# A minibinder against an ArnR1-like winged helix-turn-helix domain

The surface covered by the binder is largely helical, running from the target's amino terminus across a patch of leucines, histidines and a phenylalanine, with basic side chains along its margins. It belongs to an ArnR1-like winged helix-turn-helix domain-containing protein.

Target sequence: MLQLKEKLHLILKCISTDSMAKLKDMDRTLPLIEHLLFHGFIKELQDEYQEKKYEITDKGIKMLKNIEK

Starting binder, 89 residues: SEIEDLQDEIIENPFNVELAIKLLEFYDSKEEKKIIAEDIIEVLDFFYEAYKMGIKDKYADDPEKAEKLKKKLKKDYEKVSKAVKKYLN

Predicted complex (target, then binder):
């Protein structure tokens, strides 16, 4: 079981590196992603196909760097 | 699990004192509570710094509103931080 810091880190890191396949338990993770999107830590990219794509924002990068410091 | 649910709720609402206390009280030992308290405080600090940046960026042209929002943010942060820090001893 991950701690809060590790969970937050994993989500932001996977989005920043486009490694979404590493995110498990998507039923629980999708609401957290939506929260991060709502508050501007990530943003949604236009998707020409059926899958949503995300990109980390400057705000999200700042948080990620603080977690990794 | 109920711990995972609380963790998710805290990420969605980091400055909620009740959620932080619920998570801490799920653990029985003082040593476990200390480890969890340290984790919560680190995450609180990450959100606090990020939300301050967001207020500064969004309200750069309205310093009176930015100050009001930063004051409320600081108050909310300090309430949760103070409550959780009691579990460090």
């Amino acid at each position: 079981m991950l701690q809060l810091k590790e969970k937050l880190h994993l989500i932001l890191k996977c989005i920043s590196t486009d490694s979404m396949a590493k995110l498990k338990d998507m039923d629980r993770t999708l609401p957290l992603i939506e929260h991060l999107l709502f508050h501007g830590f990530i943003k949604e990219l236009q998707d020409e196909y059926q899958e949503k794509k995300y990109e980390i924002t400057d705000k999200g990068i700042k948080m990620l760097k603080n977690i990794e410091k | 699990s109920e711990i995972e649910d609380l963790q998710d709720e805290i990420i969605e609402n980091p400055f909620n004192v009740e959620l932080a206390i619920k998570l801490l009280e799920f653990y029985d030992s003082k040593e476990e509570k200390k480890i969890i308290a340290e984790d919560i405080i680190e995450v609180l600090d990450f959100f606090y710094e990020a939300y301050k940046m967001g207020i500064k960026d969004k309200y750069a042209d309205d310093p009176e509103k930015a100050e009001k929002l930063k004051k409320k943010l600081k108050k909310d942060y300090e309430k949760v931080s103070k409550a959780v820090k009691k579990y460090l001893n």

Two binder helices form the interface. Helix 1 lies against target Met1, Leu4, Lys7, Arg28 and Leu32, while helix 3 runs from target Leu4 and Lys5 towards target Phe41 and Met63. Residues belong to the binder unless marked as the target's.

All structures and outcomes here are computed, and none is measured in the laboratory. Each mutant makes one change to the incumbent, the best design so far, and is compared with it.

## The far end of helix 3 and the start of helix 1

Ala50Gly removes a methyl group that rests against target Phe41 and Lys59. Introduced into the incumbent, it produces a predicted gain in binding and is carried forward. Gly50 only grazes those residues, and Met53 leaves target Asp58, but Phe47 now reaches target Leu36 and Tyr51 hydrogen-bonds to target His35. The helix may settle differently, although these contacts do not establish the cause of the gain.

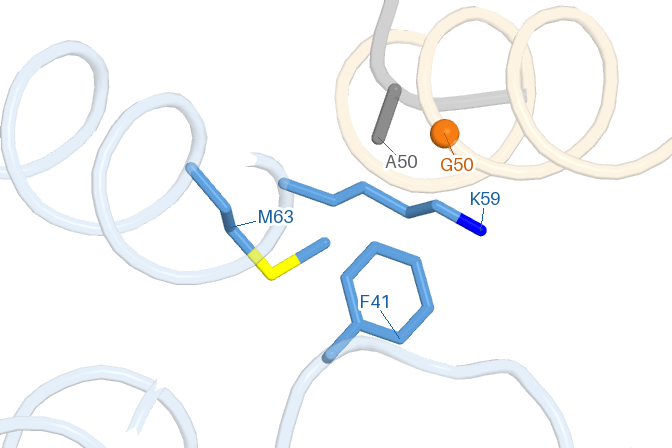
Ala50Gly, with the old side chain in gray and the new residue in orange, beside target Phe41, Lys59 and Met63 in blue. Only one of the repeated predictions is pictured each time, with dashes for its possible hydrogen bonds; a bond that most other predictions lack is treated as absent in the text.

Ile3Val shortens a side chain that touches target Met1. If tested, this mutant should come out about level with the incumbent, so Ile3 stays. Valine makes the same contact, suggesting that the extra carbon contributes little.

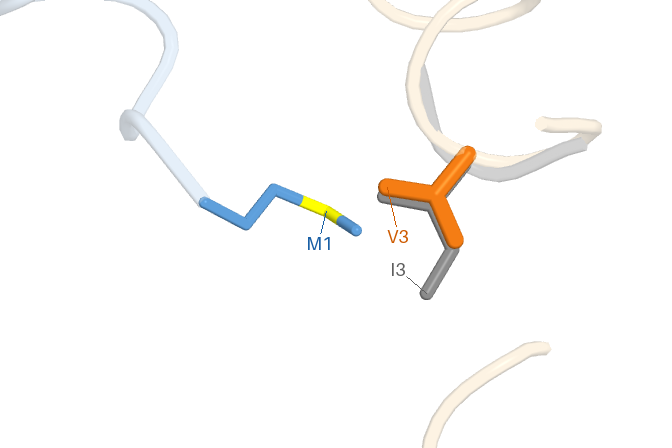
Ile3Val beside target Met1.

## The binding face of helix 3

Phe46Lys puts a charge in place of a ring that lies against target Lys5, Met63, Asn66 and Ile67. The binder with this change is predicted to underperform the incumbent by a wide margin. Lysine still meets target Met63, Asn66 and Ile67, but neither it nor Glu42 packs against target Lys5. A flexible cation probably covers this partly nonpolar patch poorly and may repel the target's lysine.

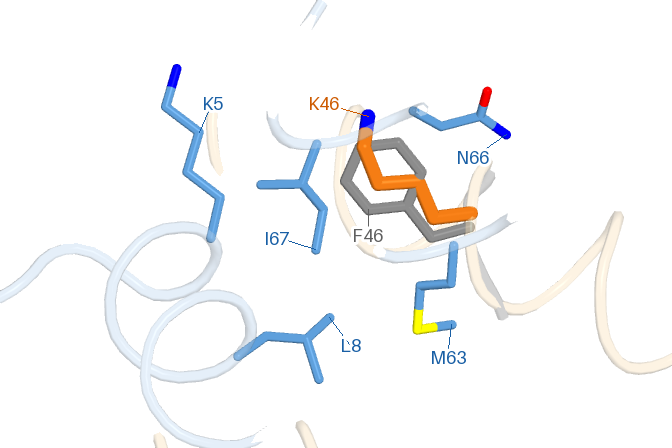
Phe46Lys among target Lys5, Met63, Asn66 and Ile67.

Tyr51Ser replaces a residue that hydrogen-bonds to target His35 and leans on target His39 and Phe41. This mutant is dropped, with far weaker predicted binding. Serine merely brushes target His39, and Phe46 shifts from target Lys5, Asn66 and Ile67 towards target Phe41. A hydroxyl without the ring's reach and surface appears insufficient.

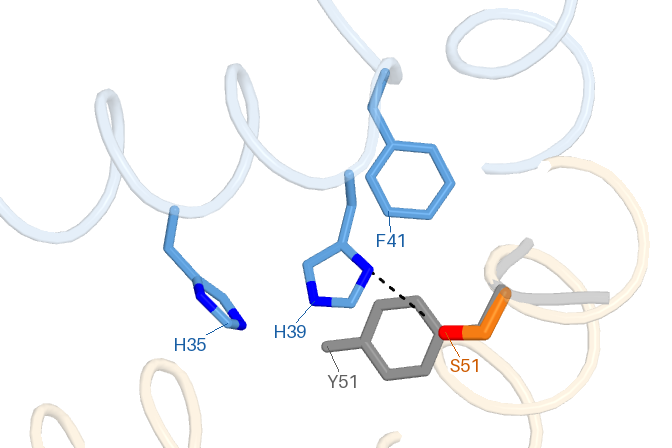
Tyr51Ser with target His35, His39 and Phe41.

Met53Arg alters a side chain resting on target Lys59. In the incumbent, it produces a large loss in computed binding. Arginine cannot be placed reliably, so contacts offer no explanation, though repulsion from target Lys59 and nearby Lys62 is plausible.

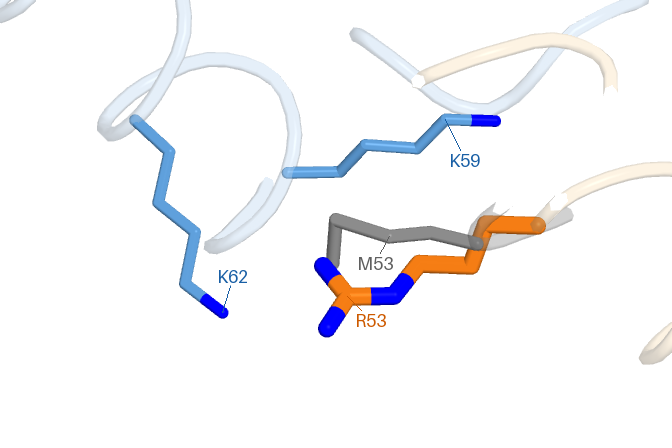
Met53Arg near target Lys59 and Lys62.

Glu42Pro removes a side chain that lies along target Lys5 and forms a salt bridge with it. On testing, it would be expected to fall far behind the incumbent. Proline touches that lysine without pairing with its charge, and Phe46 moves towards target Leu8, Leu12 and Phe41. The lost salt bridge is a likely cause, perhaps compounded by strain in the helix.

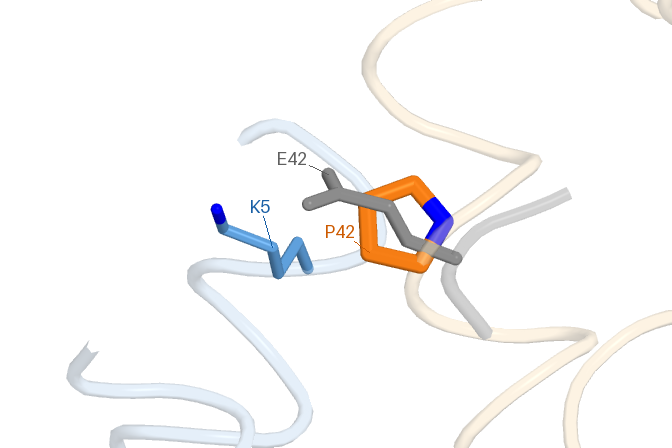
Glu42Pro beside target Lys5.

Glu42Trp exchanges the same partner of target Lys5 for a large aromatic residue. The resulting binder is predicted to bind much less well than the incumbent. Tryptophan contacts target Lys5 and Ile67, but the salt bridge is absent and Phe46 shifts much as before. That two such different residues fare alike points to the missing carboxylate.

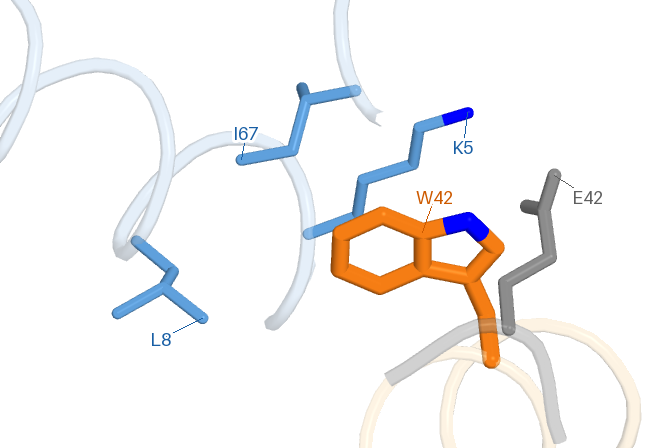
Glu42Trp with target Lys5, Leu8 and Ile67.

Asp39Trp replaces a residue that sits against target Gln3 and Leu4 and hydrogen-bonds to the backbone of target Leu4 and Lys5. The mutant is discarded, its modelled binding being far weaker. No dependable arrangement emerges for tryptophan. Aspartate is well suited to capping the exposed amide groups at the start of a helix, a role that a bulky indole presumably cannot fill.

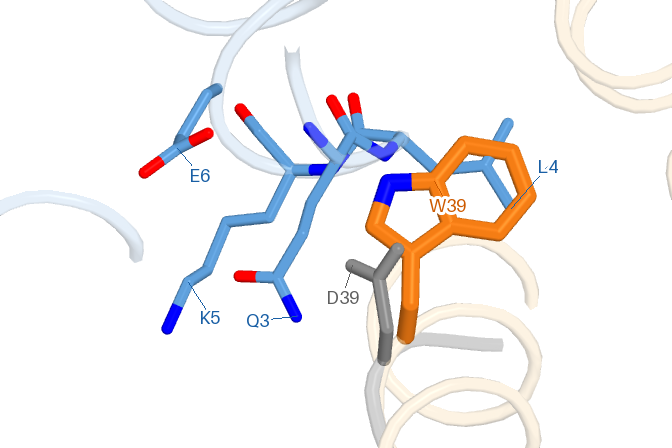
Asp39Trp, laid onto the earlier design's pose, with target Gln3, Leu4, Lys5 and Glu6.

Phe47Met changes a ring surrounded by target Leu8, Leu36, Phe41 and Met63. Placed in the incumbent, it brings a large predicted loss of binding. Methionine retains target Leu8 and Phe41 but loses the others. Hydrophobicity alone seems inadequate here, and the site probably needs the breadth of a ring.

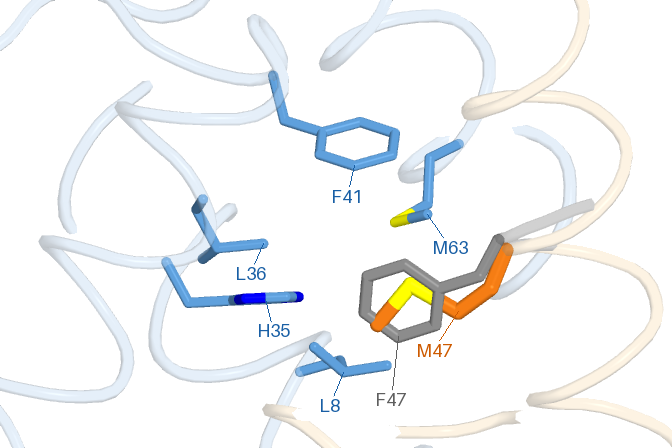
Phe47Met among target Leu8, Leu36, Phe41 and Met63.

Asp39Ser puts a small polar residue where aspartate bonds to the backbone of target Leu4 and Lys5. If tested, it should trail the incumbent by a long way. As with tryptophan, the modelled geometry is uncertain. Bulk cannot explain both results, which supports a specific need for the carboxylate.

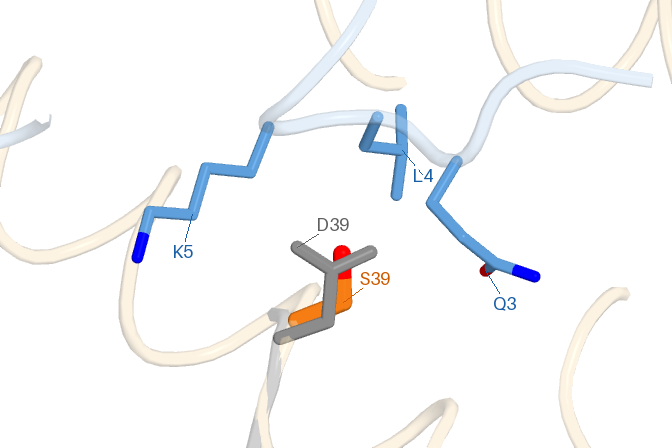
Asp39Ser beside target Gln3, Leu4 and Lys5.

## Helix 1 and the periphery

Gln7Leu removes an amide that hydrogen-bonds to the backbone of target Leu2, on a side chain that also touches target Leu4. The binder carrying it is predicted to fall well short of the incumbent. Leucine lies against target Leu2, Gln3 and Leu4, but this wider contact apparently does not repay the lost hydrogen bond.

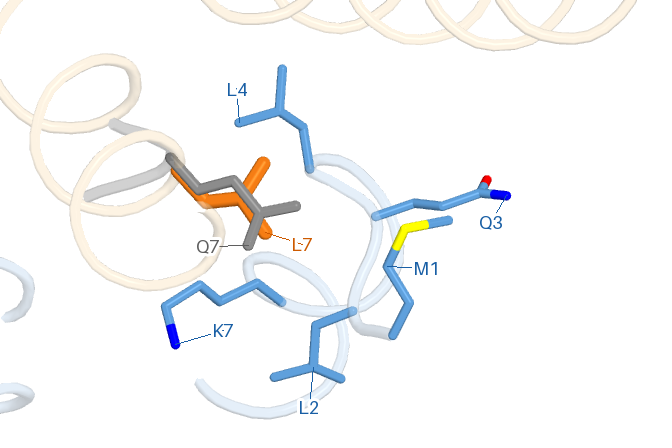
Gln7Leu with target Leu2, Gln3 and Leu4.

Pro14Tyr alters a loop residue that has no lasting contact with the target. This mutant is set aside, as its computed binding is much weaker. The tyrosine's position is unresolved, and contacts do not account for the loss. Proline may help to hold the loop after helix 1 in shape.

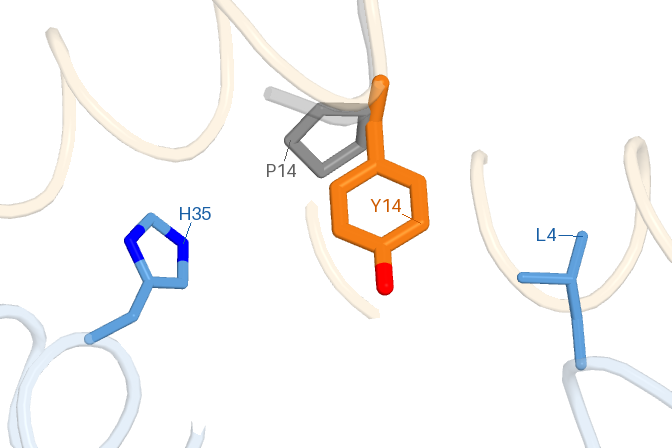
Pro14Tyr, laid onto the earlier design's pose, near target Leu4 and His35.

Gly50Pro returns to helix 3, where glycine only skims target Phe41 and Lys59. Introduced into the incumbent, it produces essentially no net change in predicted binding, and Gly50 remains. Proline rests on target Phe41, while Phe47 loses target Leu36 and Met53 loses target Lys59. Because a larger, rigid residue does about as well as glycine, neither small size nor flexibility readily explains the earlier gain over alanine.

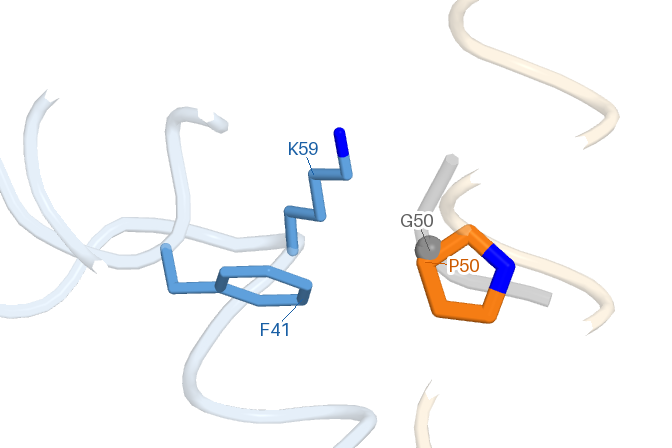
Gly50Pro beside target Phe41 and Lys59.

Glu12Met removes the charge from a position touching target Leu32. The binder with this change is predicted to outbind the incumbent and takes its place, retaining Gly50. Methionine spreads across target Pro31, Leu32 and His35, while Asp8 gains packing against target Arg28 and Ile40 against target Leu4. A pliable nonpolar chain probably suits this largely uncharged patch better than a carboxylate does.

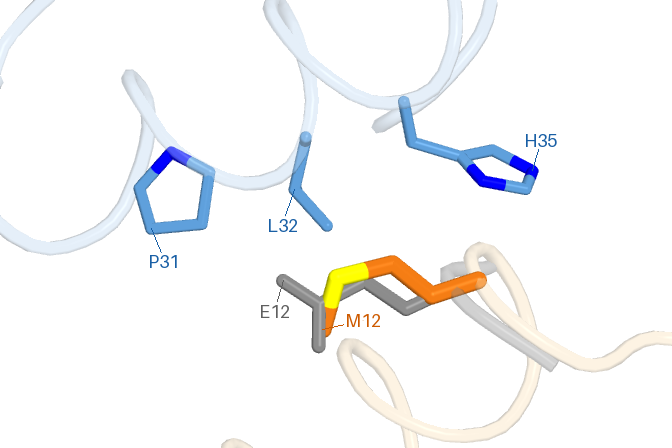
Glu12Met with target Pro31, Leu32 and His35.

Glu78Asp shortens an acidic residue in helix 4 that makes no persistent target contact. In a test, it should finish roughly even with the incumbent, which keeps Glu78. Aspartate also stays clear of the target, consistent with a conservative change outside the interface.

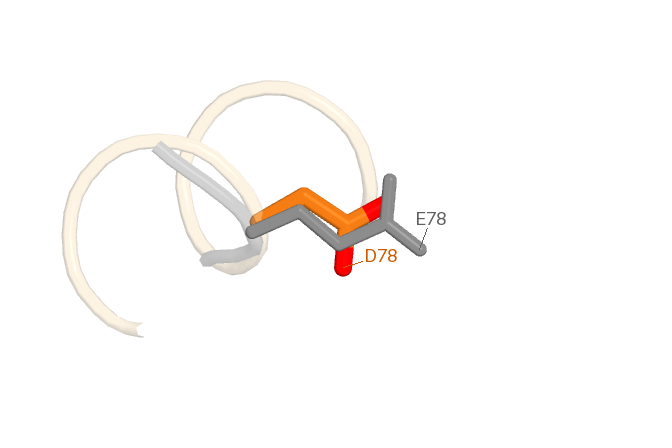
Glu78Asp, with no target residue close enough to be drawn.

## The target's first helix and the adjoining surface

Val43His places a larger, polar ring where valine meets target Leu4 and Lys5. The mutant is rejected on a steep fall in predicted binding. Histidine has no well-defined placement, so the reason is uncertain, but the space may admit only a compact nonpolar side chain.

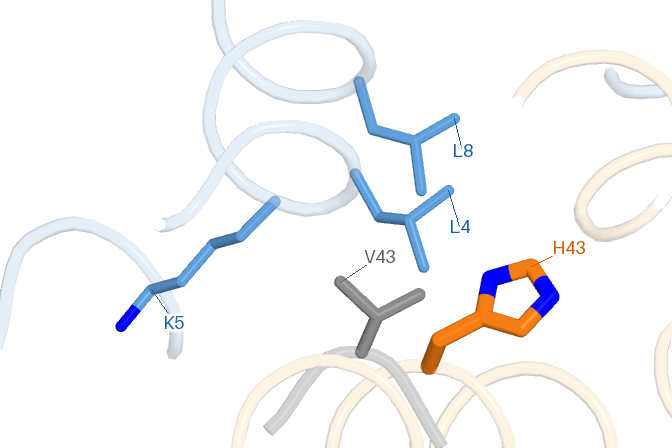
Val43His near target Leu4, Lys5 and Leu8.

Asp8Gln neutralises a residue that forms salt bridges with target Lys7 and Arg28 and lies against target Arg28 and Leu32. Made in the incumbent, it causes a large drop in modelled binding. Glutamine keeps the packing and hydrogen-bonds to the backbone of target Arg28, whose charge now pairs with Glu4. These interactions seem a poor substitute for an acid bridging the basic side chains.

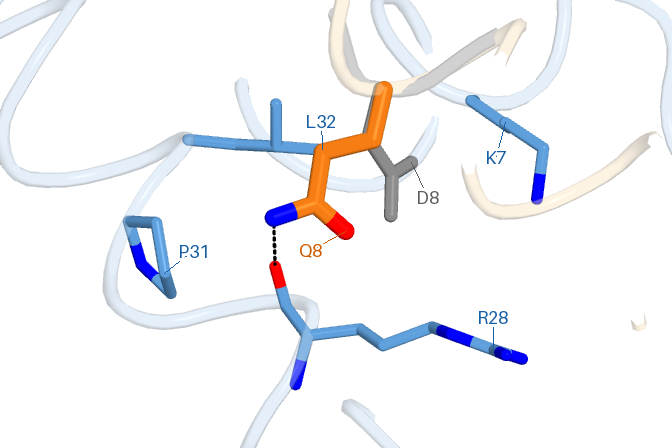
Asp8Gln among target Lys7, Arg28 and Leu32.

Gln7Leu recurs, now alongside Met12, with the original glutamine still bonded to the backbone of target Leu2 and touching target Leu4. If tested, it should come out far behind the incumbent. Leucine here contacts only target Leu4, and Glu4 loses target Met1. The same outcome in both backgrounds strengthens the case for the backbone hydrogen bond.

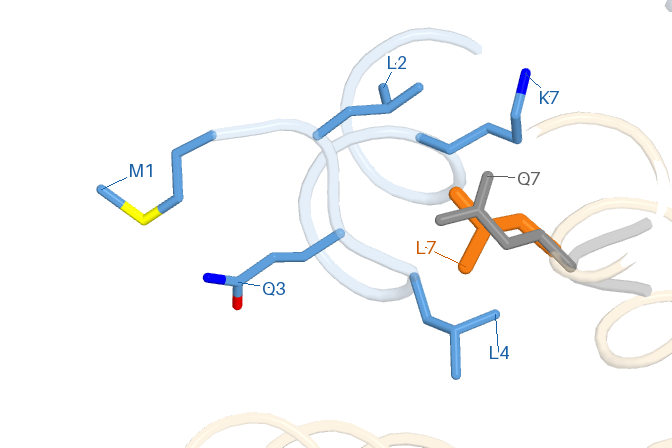
Gln7Leu beside target Met1, Leu2 and Leu4.

Tyr51Thr substitutes a short, branched alcohol for a ring that now lies against target His39 and Phe41. This binder is predicted to underperform the incumbent severely. Threonine scarcely reaches target His39, and Phe47 loses target Leu36. Since the incumbent's tyrosine no longer shows a hydrogen bond to target His35, lost ring packing is the likelier explanation for both serine and threonine.

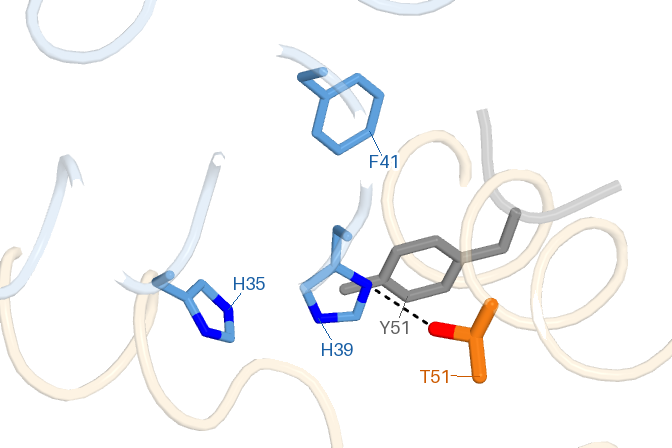
Tyr51Thr with target His35, His39 and Phe41.

## The interface as a whole

The best design combines Ala50Gly and Glu12Met and is predicted to bind far better than the starting binder, with a confidently modelled interface.

Final sequence: SEIEDLQDEIIMNPFNVELAIKLLEFYDSKEEKKIIAEDIIEVLDFFYEGYKMGIKDKYADDPEKAEKLKKKLKKDYEKVSKAVKKYLN

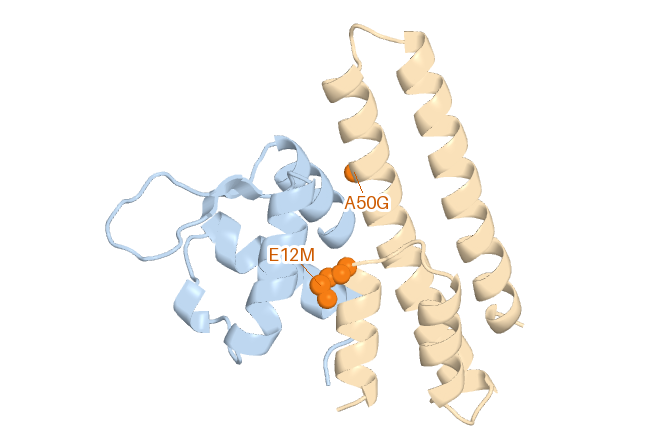
The final complex, with the target in pale blue, the binder in pale orange and the changes Glu12Met and Ala50Gly as orange spheres.

The predictions favor a nonpolar core on helix 3, with aromatic rings at positions 46, 47 and 51, a compact hydrophobic residue at 43 and methionine rather than arginine at 53. Around this core they favor specific polar partners: aspartate at 8 for target Lys7 and Arg28, glutamate at 42 for target Lys5, and Gln7 and Asp39 for the target's amino-terminal backbone. Position 12 does better with methionine than glutamate, and position 50 with glycine than alanine, proline serving about as well as glycine. Positions 3 and 78 tolerate conservative changes.

The same predictions argue against giving up the aromatic rings, placing positive charges beside the target's lysines, trading salt bridges or backbone hydrogen bonds for extra packing, and assuming that a loop residue such as Pro14 is free to vary because it makes no lasting contact.